# A helical minibinder against a Fusobacterium DeoR/GlpR regulator

A tyrosine on a loop was the only aromatic residue in this site on a DeoR/GlpR family DNA-binding transcription regulator from Fusobacterium. The 68-residue binder laid its first helix across the site. All structures and outcomes here were computed by a structural model and remain unverified by measurement.

Target sequence: MFVEERHQLIISTLEKEGKIKVKDLSDRFNLTEDAIKKDLAILEKKGLLKRVYGGAVKTRNEFLFLNLEDRKKILTKEKQKIAEKAFSMIKENSTIFLDISTINIEICKMIIEAKLKVIIITNMIEILLKFLEADTDVEVIFIGGKLDNKNKEGFVGSYSIEQIKNFKYDIAFLGATGINMEEESISTYFLDDAICKKEIIRNSKKKYILIESQKLNIDGRVNFTTIKEIDSIITEKTKN

Starting binder: NRVEIMRLELYIIYLEVQIEEKGAIIDLYEEQKDGGEEEYARSRRLAAAERAEKARIEQQLQVARAQQ

Modelled complex:
């Protein structure tokens, strides 16, 4: 078994069970406990888990930016639950902004599966690709622009902002890196993403923040709104 | 007050996540019944403090909802 495949199994087991034991992994993979501990050290350094005595638990990824591939691997049940709640709020014939968020990828899949009649505006490349691959009649408007080498997940530059300003949105679903509940601030990692999110909020009738509960009371790098300025914050633990 | 209710609900959720993490650490220690006593004791103290704080915030939330 390749090291990368073993690491993926470790992460998926942690996501399903909430904890993992070195002894169980050692038995499963037929490797020494020292080899498993080295695997856990590598994964902890990547921000994918937190080591504890005898194993690992889920982490609050406070200071590390995870790329899209790594973000897709964690908090998968939570993302699904948040997306289900957000999807239930969408009415036919509405115009929906799905910004750069792995939770919005899940909403996109639900829209496609239900064949919901909506207009989707998105600046996230992966969401555009999901609609291109699907047999669906959903009207999709992609917000493009200049590709940023530091953030290849979507478009957030000045050409993108000009396009965003031209539309009115019934609902915006926005991802976030964290919410500071004491300051009541909501933040993301990249400055240009924050500027885009501000403009989306300005042009939206309803604005919702989609965030996993693991990211509560964490600060990102750049504030883009406050709790007062949005309609609701949706976590997997939020009551309907 | 909508904003206050939302903040209190989010604090409760945050504390639930903290309690769950400490519970996982406690379970790992108890299942293995070996070293890690410092980590176990710390996790028990933190979980107890977080449960007490959660109960306090739940009371604040009840008051806020009654005033709505």
């Amino acid at each position: 078994m390749f090291v990368e495949e073993r690491h993926q199994l470790i992460i998926s087991t942690l996501e399903k069970e909430g904890k993992i034991k070195v002894k169980d992994l050692s038995d499963r993979f037929n490797l020494t406990e020292d080899a498993i501990k080295k695997d856990l050290a590598i994964l902890e350094k990547k921000g994918l888990l937190k080591r504890v005595y005898g194993g690992a638990v889920k982490t609050r990824n406070e200071f590390l930016f995870l790329n899209l591939e790594d973000r897709k691997k964690i908090l998968t049940k939570e993302k699904q639950k948040i997306a289900e709640k957000a999807f239930s709020m969408i009415k036919e014939n509405s115009t929906i902004f799905l910004d750069i968020s792995t939770i919005n990828i899940e909403i996109c899949k639900m829209i496609i599966e239900a064949k919901l009649k909506v207009i989707i505006i998105t600046n996230m490349i992966e969401i555009l690709l999901k609609f291109l691959e699907a047999d669906t009649d959903v009207e999709v408007i992609f917000i493009g622009g200049k590709l940023d080498n530091k953030n290849k997940e979507g478009f957030v530059g000045s050409y993108s902002i000009e396009q965003i300003k031209n539309f009115k949105y019934d609902i915006a679903f926005l991802g976030a890196t964290g919410i500071n509940m004491e300051e009541e601030s909501i933040s993301t990692y990249f400055l240009d993403d924050a500027i885009c999110k501000k403009e989306i909020i300005r042009n939206s009738k309803k604005k919702y923040i989609l965030i996993e509960s693991q990211k509560l009371n964490i600060d990102g790098r750049v504030n883009f709104t406050t709790i007062k300025e949005i309609d609701s914050i949706i976590t997997e633990k939020t009551k309907n | 007050n909508r904003v206050e209710i939302m903040r209190l609900e989010l604090y409760i959720i945050y504390l639930e996540v903290q309690i769950e993490e400490k519970g996982a650490i406690i379970d790992l220690y108890e299942e293995q019944k070996d070293g890690g006593e410092e980590e176990y004791a710390r996790s028990r103290r933190l979980a107890a403090a977080e449960r007490a704080e959660k109960a306090r915030i739940e009371q604040q939330l009840q008051v806020a909802r009654a005033q709505q």

Each trial altered the parent, the best design so far. Changed residues always belong to the binder.

## The first helix and the loop beyond it

Trial 1 was L10→D + I13→F + E39→A. L10 had packed against target M181, L216 and I233, I13 against L216 and K237, and E39, in the second helix, against V52 while hydrogen-bonding to the Y53 backbone. The changes seemed to hurt predicted binding badly. The model found no reliable pose, and placing a carboxylate among nonpolar side chains was one plausible cause.

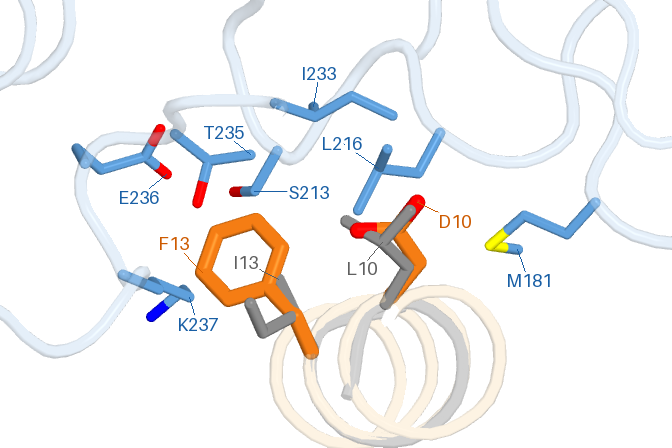
I13→F and L10→D, laid onto the parent's pose near target M181, L216, I233 and K237, with old side chains gray, new ones orange and target residues blue. Each close-up shows one of several predicted models, with close polar atoms joined by dashes; the discussion ignores those that don't recur across predictions.

Trial 2 made I13→V + E21→G + D34→N. I13 had rested on target L216 and K237, E21 had formed a salt bridge with K50, and D34, in the loop, had grazed Y53. Given these changes, the model expected diminished binding. V13 kept both partners and N34 packed on Y53, but G21 lost the bridge and, as a glycine, may have weakened the helix.

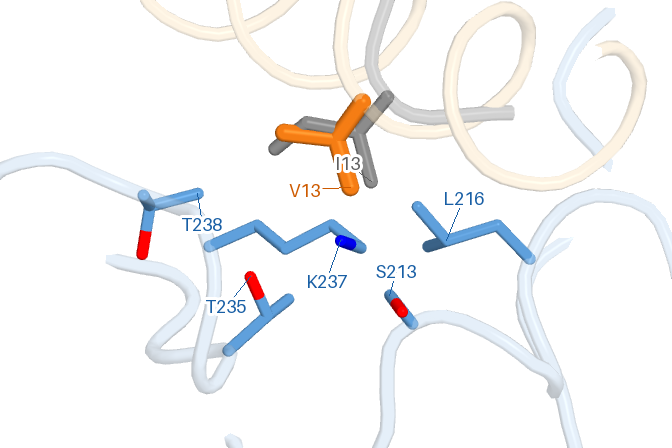
I13→V beside target S213, L216 and K237.

Trial 3 combined M6→K + Q32→N + E53→R. M6 had packed on target I227, S232 and I233, Q32 had brushed Y53 and G54, and E53 had held no lasting contact. Predicted affinity turned out higher, and this became the parent. K6 kept I227 and hydrogen-bonded to the target backbone at I230 and D231, while binder R2 lost its bonds to K228 and I230. N32 and R53 made little or no contact, and the gain could not be assigned to any one change.

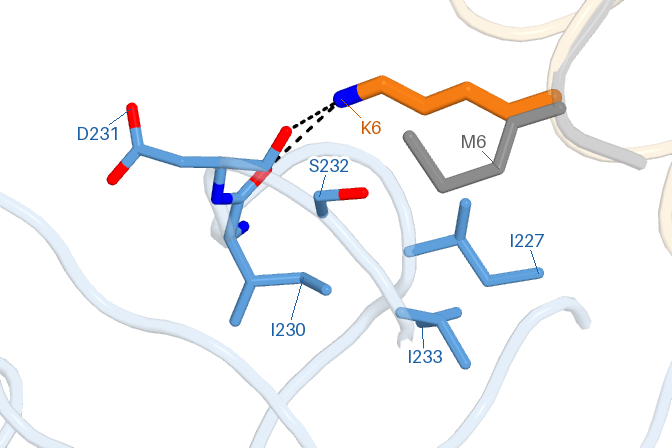
M6→K beside target I227, I230, D231 and I233.

Trial 4 was Y11→Q + A24→L + L28→Y. Y11 had lain against target M181, A24 against K19, and L28 against K19 and K21. The set appeared to weaken modelled binding. Q11 only skimmed M181, L24 met G18, and Y28 hydrogen-bonded to the target backbone from Y53 to G55. Binder E21 lost its bridge to K50, so the ring may have gained its contacts by displacing others.

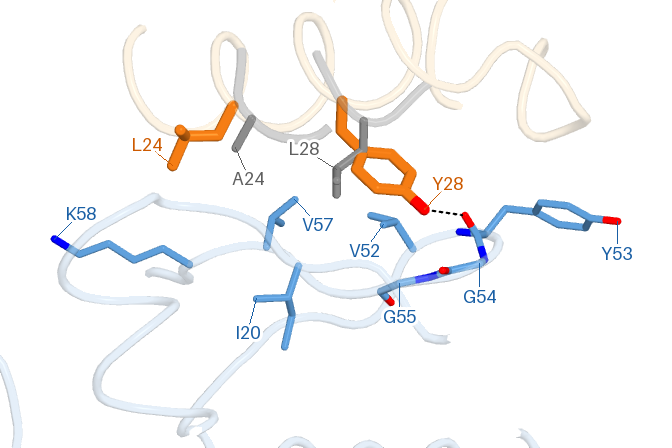
L28→Y and A24→L near target V52, Y53, G54 and G55.

Trial 5 made I13→T + V17→L + G35→N. I13 had touched target S213, L216 and K237, V17 had touched S213, Q214 and K237, and G35 had grazed Y53. The model expected sharply diminished binding. No dependable pose emerged. A more polar residue at 13 and a larger one at 17 may have spoiled the fit around target K237.

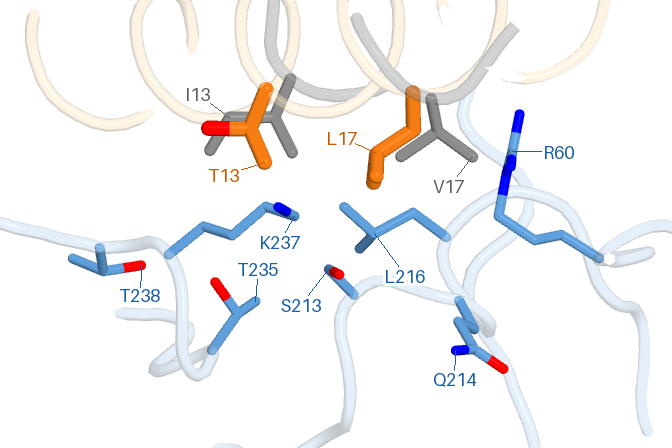
V17→L and I13→T near target S213, Q214, L216 and K237.

Trial 6 combined V3→D + Q18→Y + E21→Y. V3 had packed on target K228, Q18 had brushed R60, and E21 had paired with K50. Computed affinity came out far lower. D3 and Y18 found no steady partner, and Y21 lay on target V57 and R60, probably a poor trade for the charge pair.

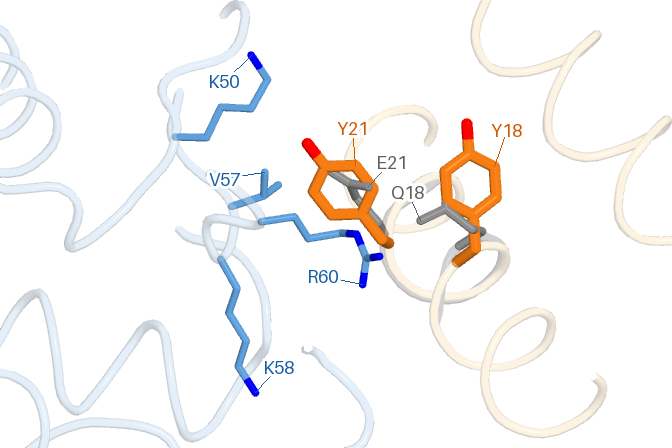
E21→Y and Q18→Y near target K50, V57 and R60.

## Around target L216 and I233

Trial 7 was L10→Y + I13→Q + D27→Y. L10 had contacted target M181, L216 and I233, I13 had contacted S213, L216 and K237, and D27 had leaned on K19. The changes seemed to hurt predicted binding. Y10 hydrogen-bonded to the target's I233 backbone, Q13 bonded to T235, and Y27 stayed on K19. Neither 10 nor 13 still covered L216, suggesting that the polar bonds did not repay the lost nonpolar packing.

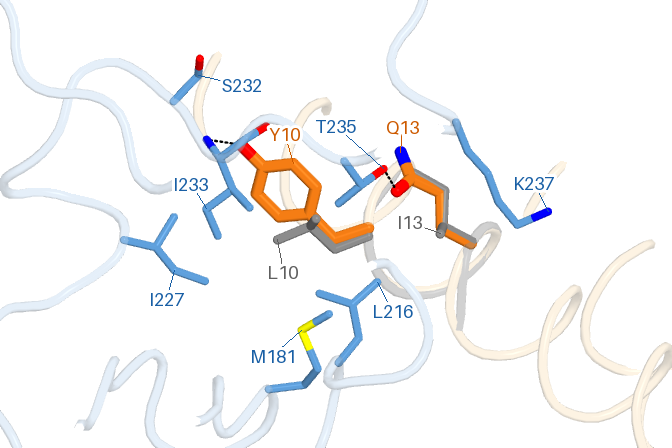
L10→Y and I13→Q near target L216, I233, T235 and K237.

Trial 8 made L10→R + E20→G. L10 had sat among target M181, L216 and I233, and E20 had formed a salt bridge with K237. Given this pair, the model expected weaker binding. R10 reached only I227 and G20 had no steady contact, so the loss of either packing or charge pairing could have been responsible.

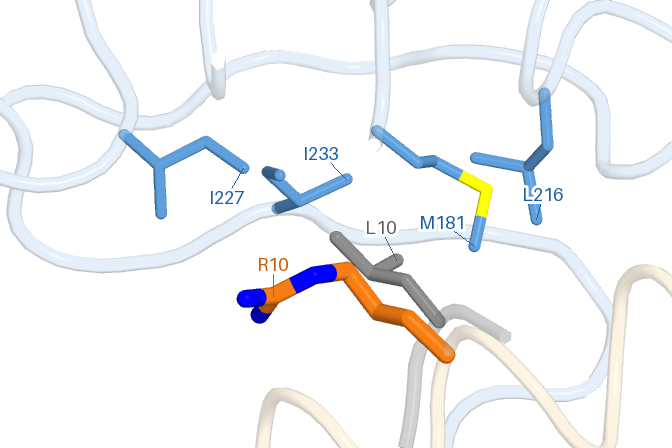
L10→R near target M181, L216, I227 and I233.

Trial 9 combined K6→Y + I13→W + D34→F. K6 had packed on target I227 and bonded to the I230 and D231 backbone, I13 had touched S213, L216 and K237, and D34 had bonded through backbone to Y53. Predicted affinity turned out much lower. The model could not place the binder with confidence, perhaps because the rings crowded the interface.

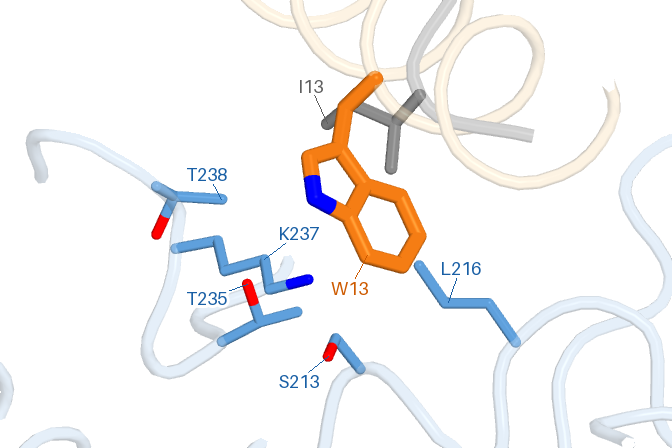
I13→W near target S213, L216 and K237.

## The flanks of the long helix

Trial 10 was Y11→F + Y14→W + E39→M. Y11 had touched target M181, Y14 had spanned R60, M181, L216 and N217, and E39 had packed on V52 and bonded to the Y53 backbone. The set seemed to impair modelled binding. F11 added target E182, and W14 bonded to the L216 backbone but left R60. M39 kept V52 without the hydrogen bond, and either lost contact may have mattered.

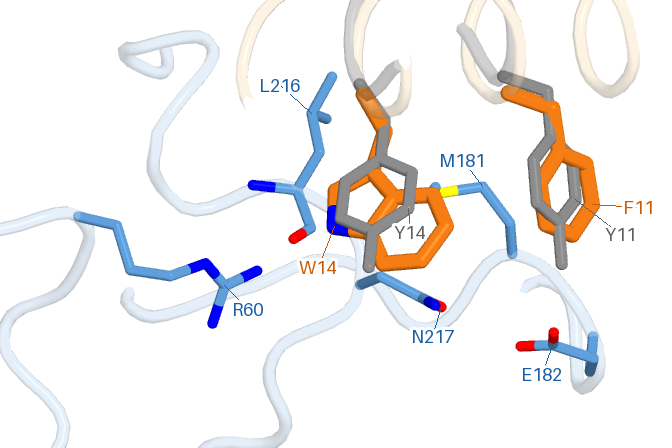
Y14→W and Y11→F near target R60, M181, L216 and N217.

Trial 11 made E16→M + I19→L + L28→W. E16 had grazed target K237, I19 had lacked a steady partner, and L28 had packed on K19 and K21. The model expected diminished binding. M16 and L19 added nothing, while W28 spread onto target I20, V52, G54 and G55 and bonded to the Y53 backbone. Binder E21 and E31 lost their bridges to target K50 and K21. As with tyrosine, a ring at 28 apparently came at the expense of charge pairing.

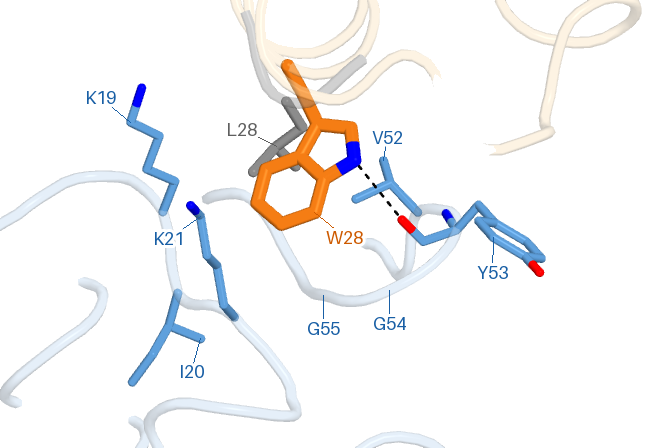
L28→W near target K19, K21, V52 and Y53.

## The amino-terminal turns

Trial 12 combined K6→M + Y11→Q. K6 had touched target I227 and the backbone of I230 and D231, and Y11 had rested on M181. Predicted affinity turned out higher, making this the parent. M6 again packed on target I227, S232 and I233, binder R2 regained its bond to I230, and Q11 kept M181. Methionine plausibly suited the isoleucines while leaving the backbone to R2, though neither change was tested alone.

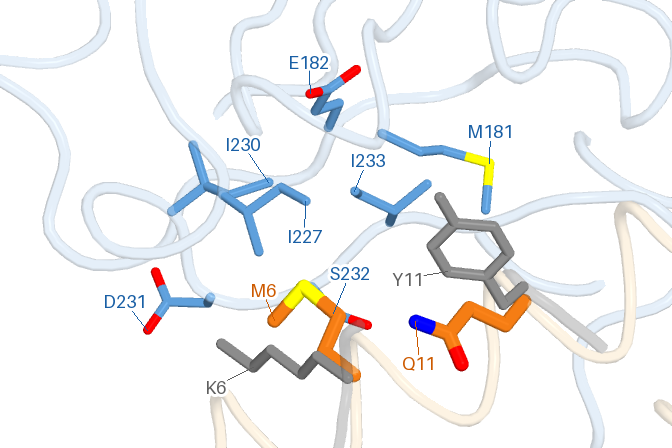
K6→M and Y11→Q near target M181, I227, S232 and I233.

Trial 13 was L10→W + Q18→Y. L10 had packed on target L216, I227 and I233, and Q18 had brushed R60. The pair seemed to hurt predicted binding severely. W10 touched M181 and I233, Y18 held no contact, and binder M6 and R7 lost packing. The indole may have pried this end of the helix away.

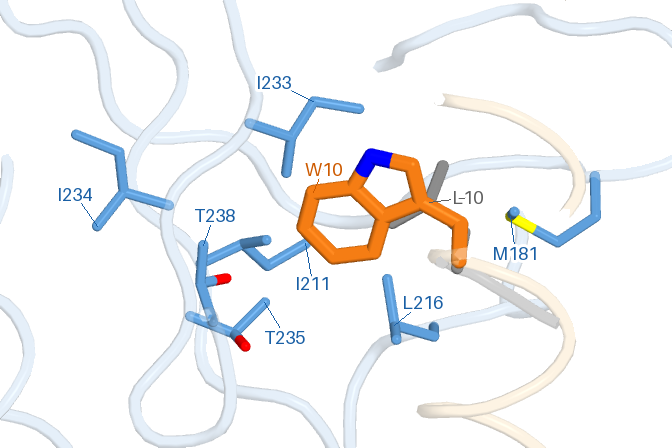
L10→W near target M181, L216 and I233.

Trial 14 made R7→K + L10→V + E16→D. R7 had formed a salt bridge with target E184, L10 had met L216, I227 and I233, and E16 had lain against K237. Given these changes, the model expected weaker binding. K7 kept the bridge, V10 exchanged I227 for M181, and D16 only skimmed K237. The shorter side chains probably fitted less snugly.

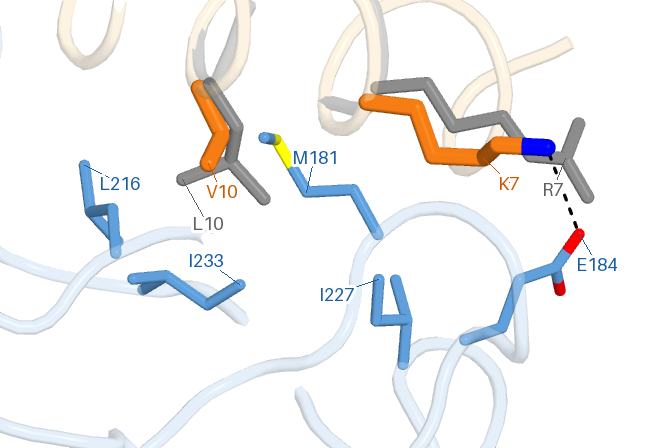
L10→V and R7→K near target E184, L216, I227 and I233.

Trial 15 combined R2→L + E20→L. R2 had hydrogen-bonded to the target backbone at I230 and D231, and E20 had paired with K237. Computed affinity came out lower. L2 lost contact and L20 only grazed K237, presumably because leucine could replace neither polar interaction.

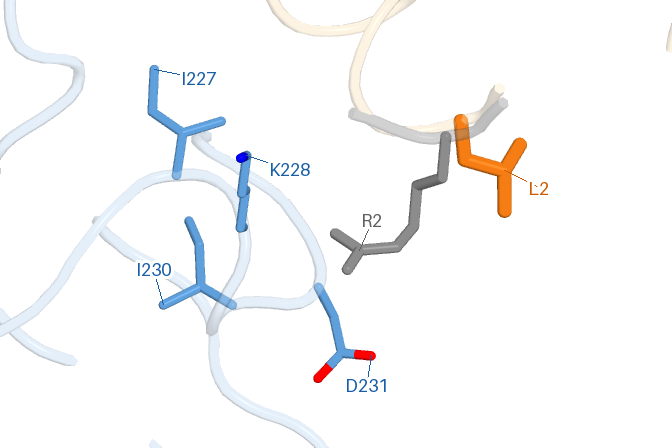
R2→L near target K228, I230 and D231.

Trial 16 was V3→L + Q11→L + Y14→G. V3 had touched target K228, Q11 had touched M181, and Y14 had covered R60, M181, L216 and N217. The changes seemed to weaken predicted binding. L3 added I227 and L11 kept M181, but G14 scarcely reached L216 and N217. Removing the ring was the likeliest cost.

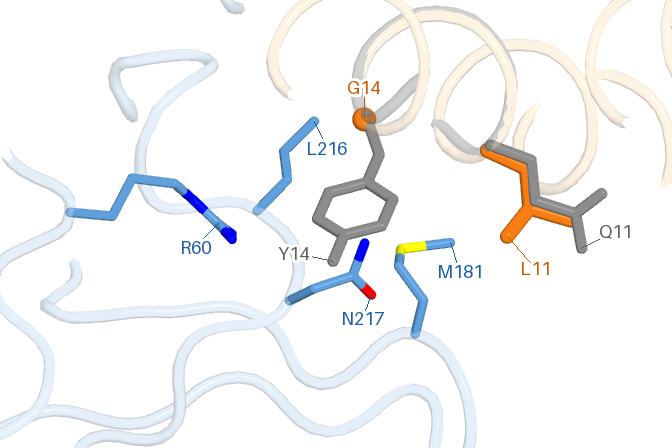
Y14→G and Q11→L near target R60, M181, L216 and N217.

## The design and its site

The best design came from trial 12 and differed from the start by Y11→Q + Q32→N + E53→R. Its modelled interface was confident and its predicted binding far better than at the start, although the contacts at those positions did not explain the gain.

Final binder: NRVEIMRLELQIIYLEVQIEEKGAIIDLYEENKDGGEEEYARSRRLAAAERARKARIEQQLQVARAQQ

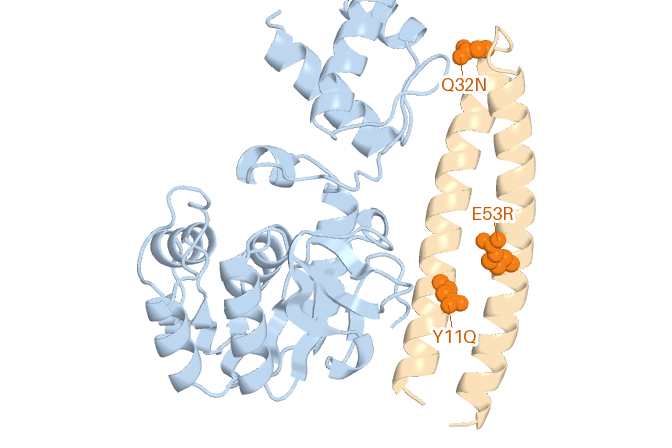
The final complex, with the target pale blue, the binder pale orange and side chains differing from the start as orange spheres.

Changes always came in groups, so the preferences at single positions were inferences. The predictions favored medium-sized nonpolar side chains along one helical face: binder M6, L10, I13 and V17, against target I227, I233, L216 and the surface around K237. Beside them, Y14 supplied a ring over target R60, M181, L216 and N217.

Around that core, they favored keeping binder R2 on the target's I230 and D231 backbone, R7 on E184, and acidic E20, E21 and E31 opposite target K237, K50 and K21. Binder D34 and E39 held the target's Y53 loop through hydrogen bonds.

The predictions argued against charged, aromatic or shorter residues at binder position 10, departures from isoleucine at 13, rings at 28, and glycine in place of contacting helix residues. Extra contacts tended not to pay when they displaced nonpolar packing or salt bridges.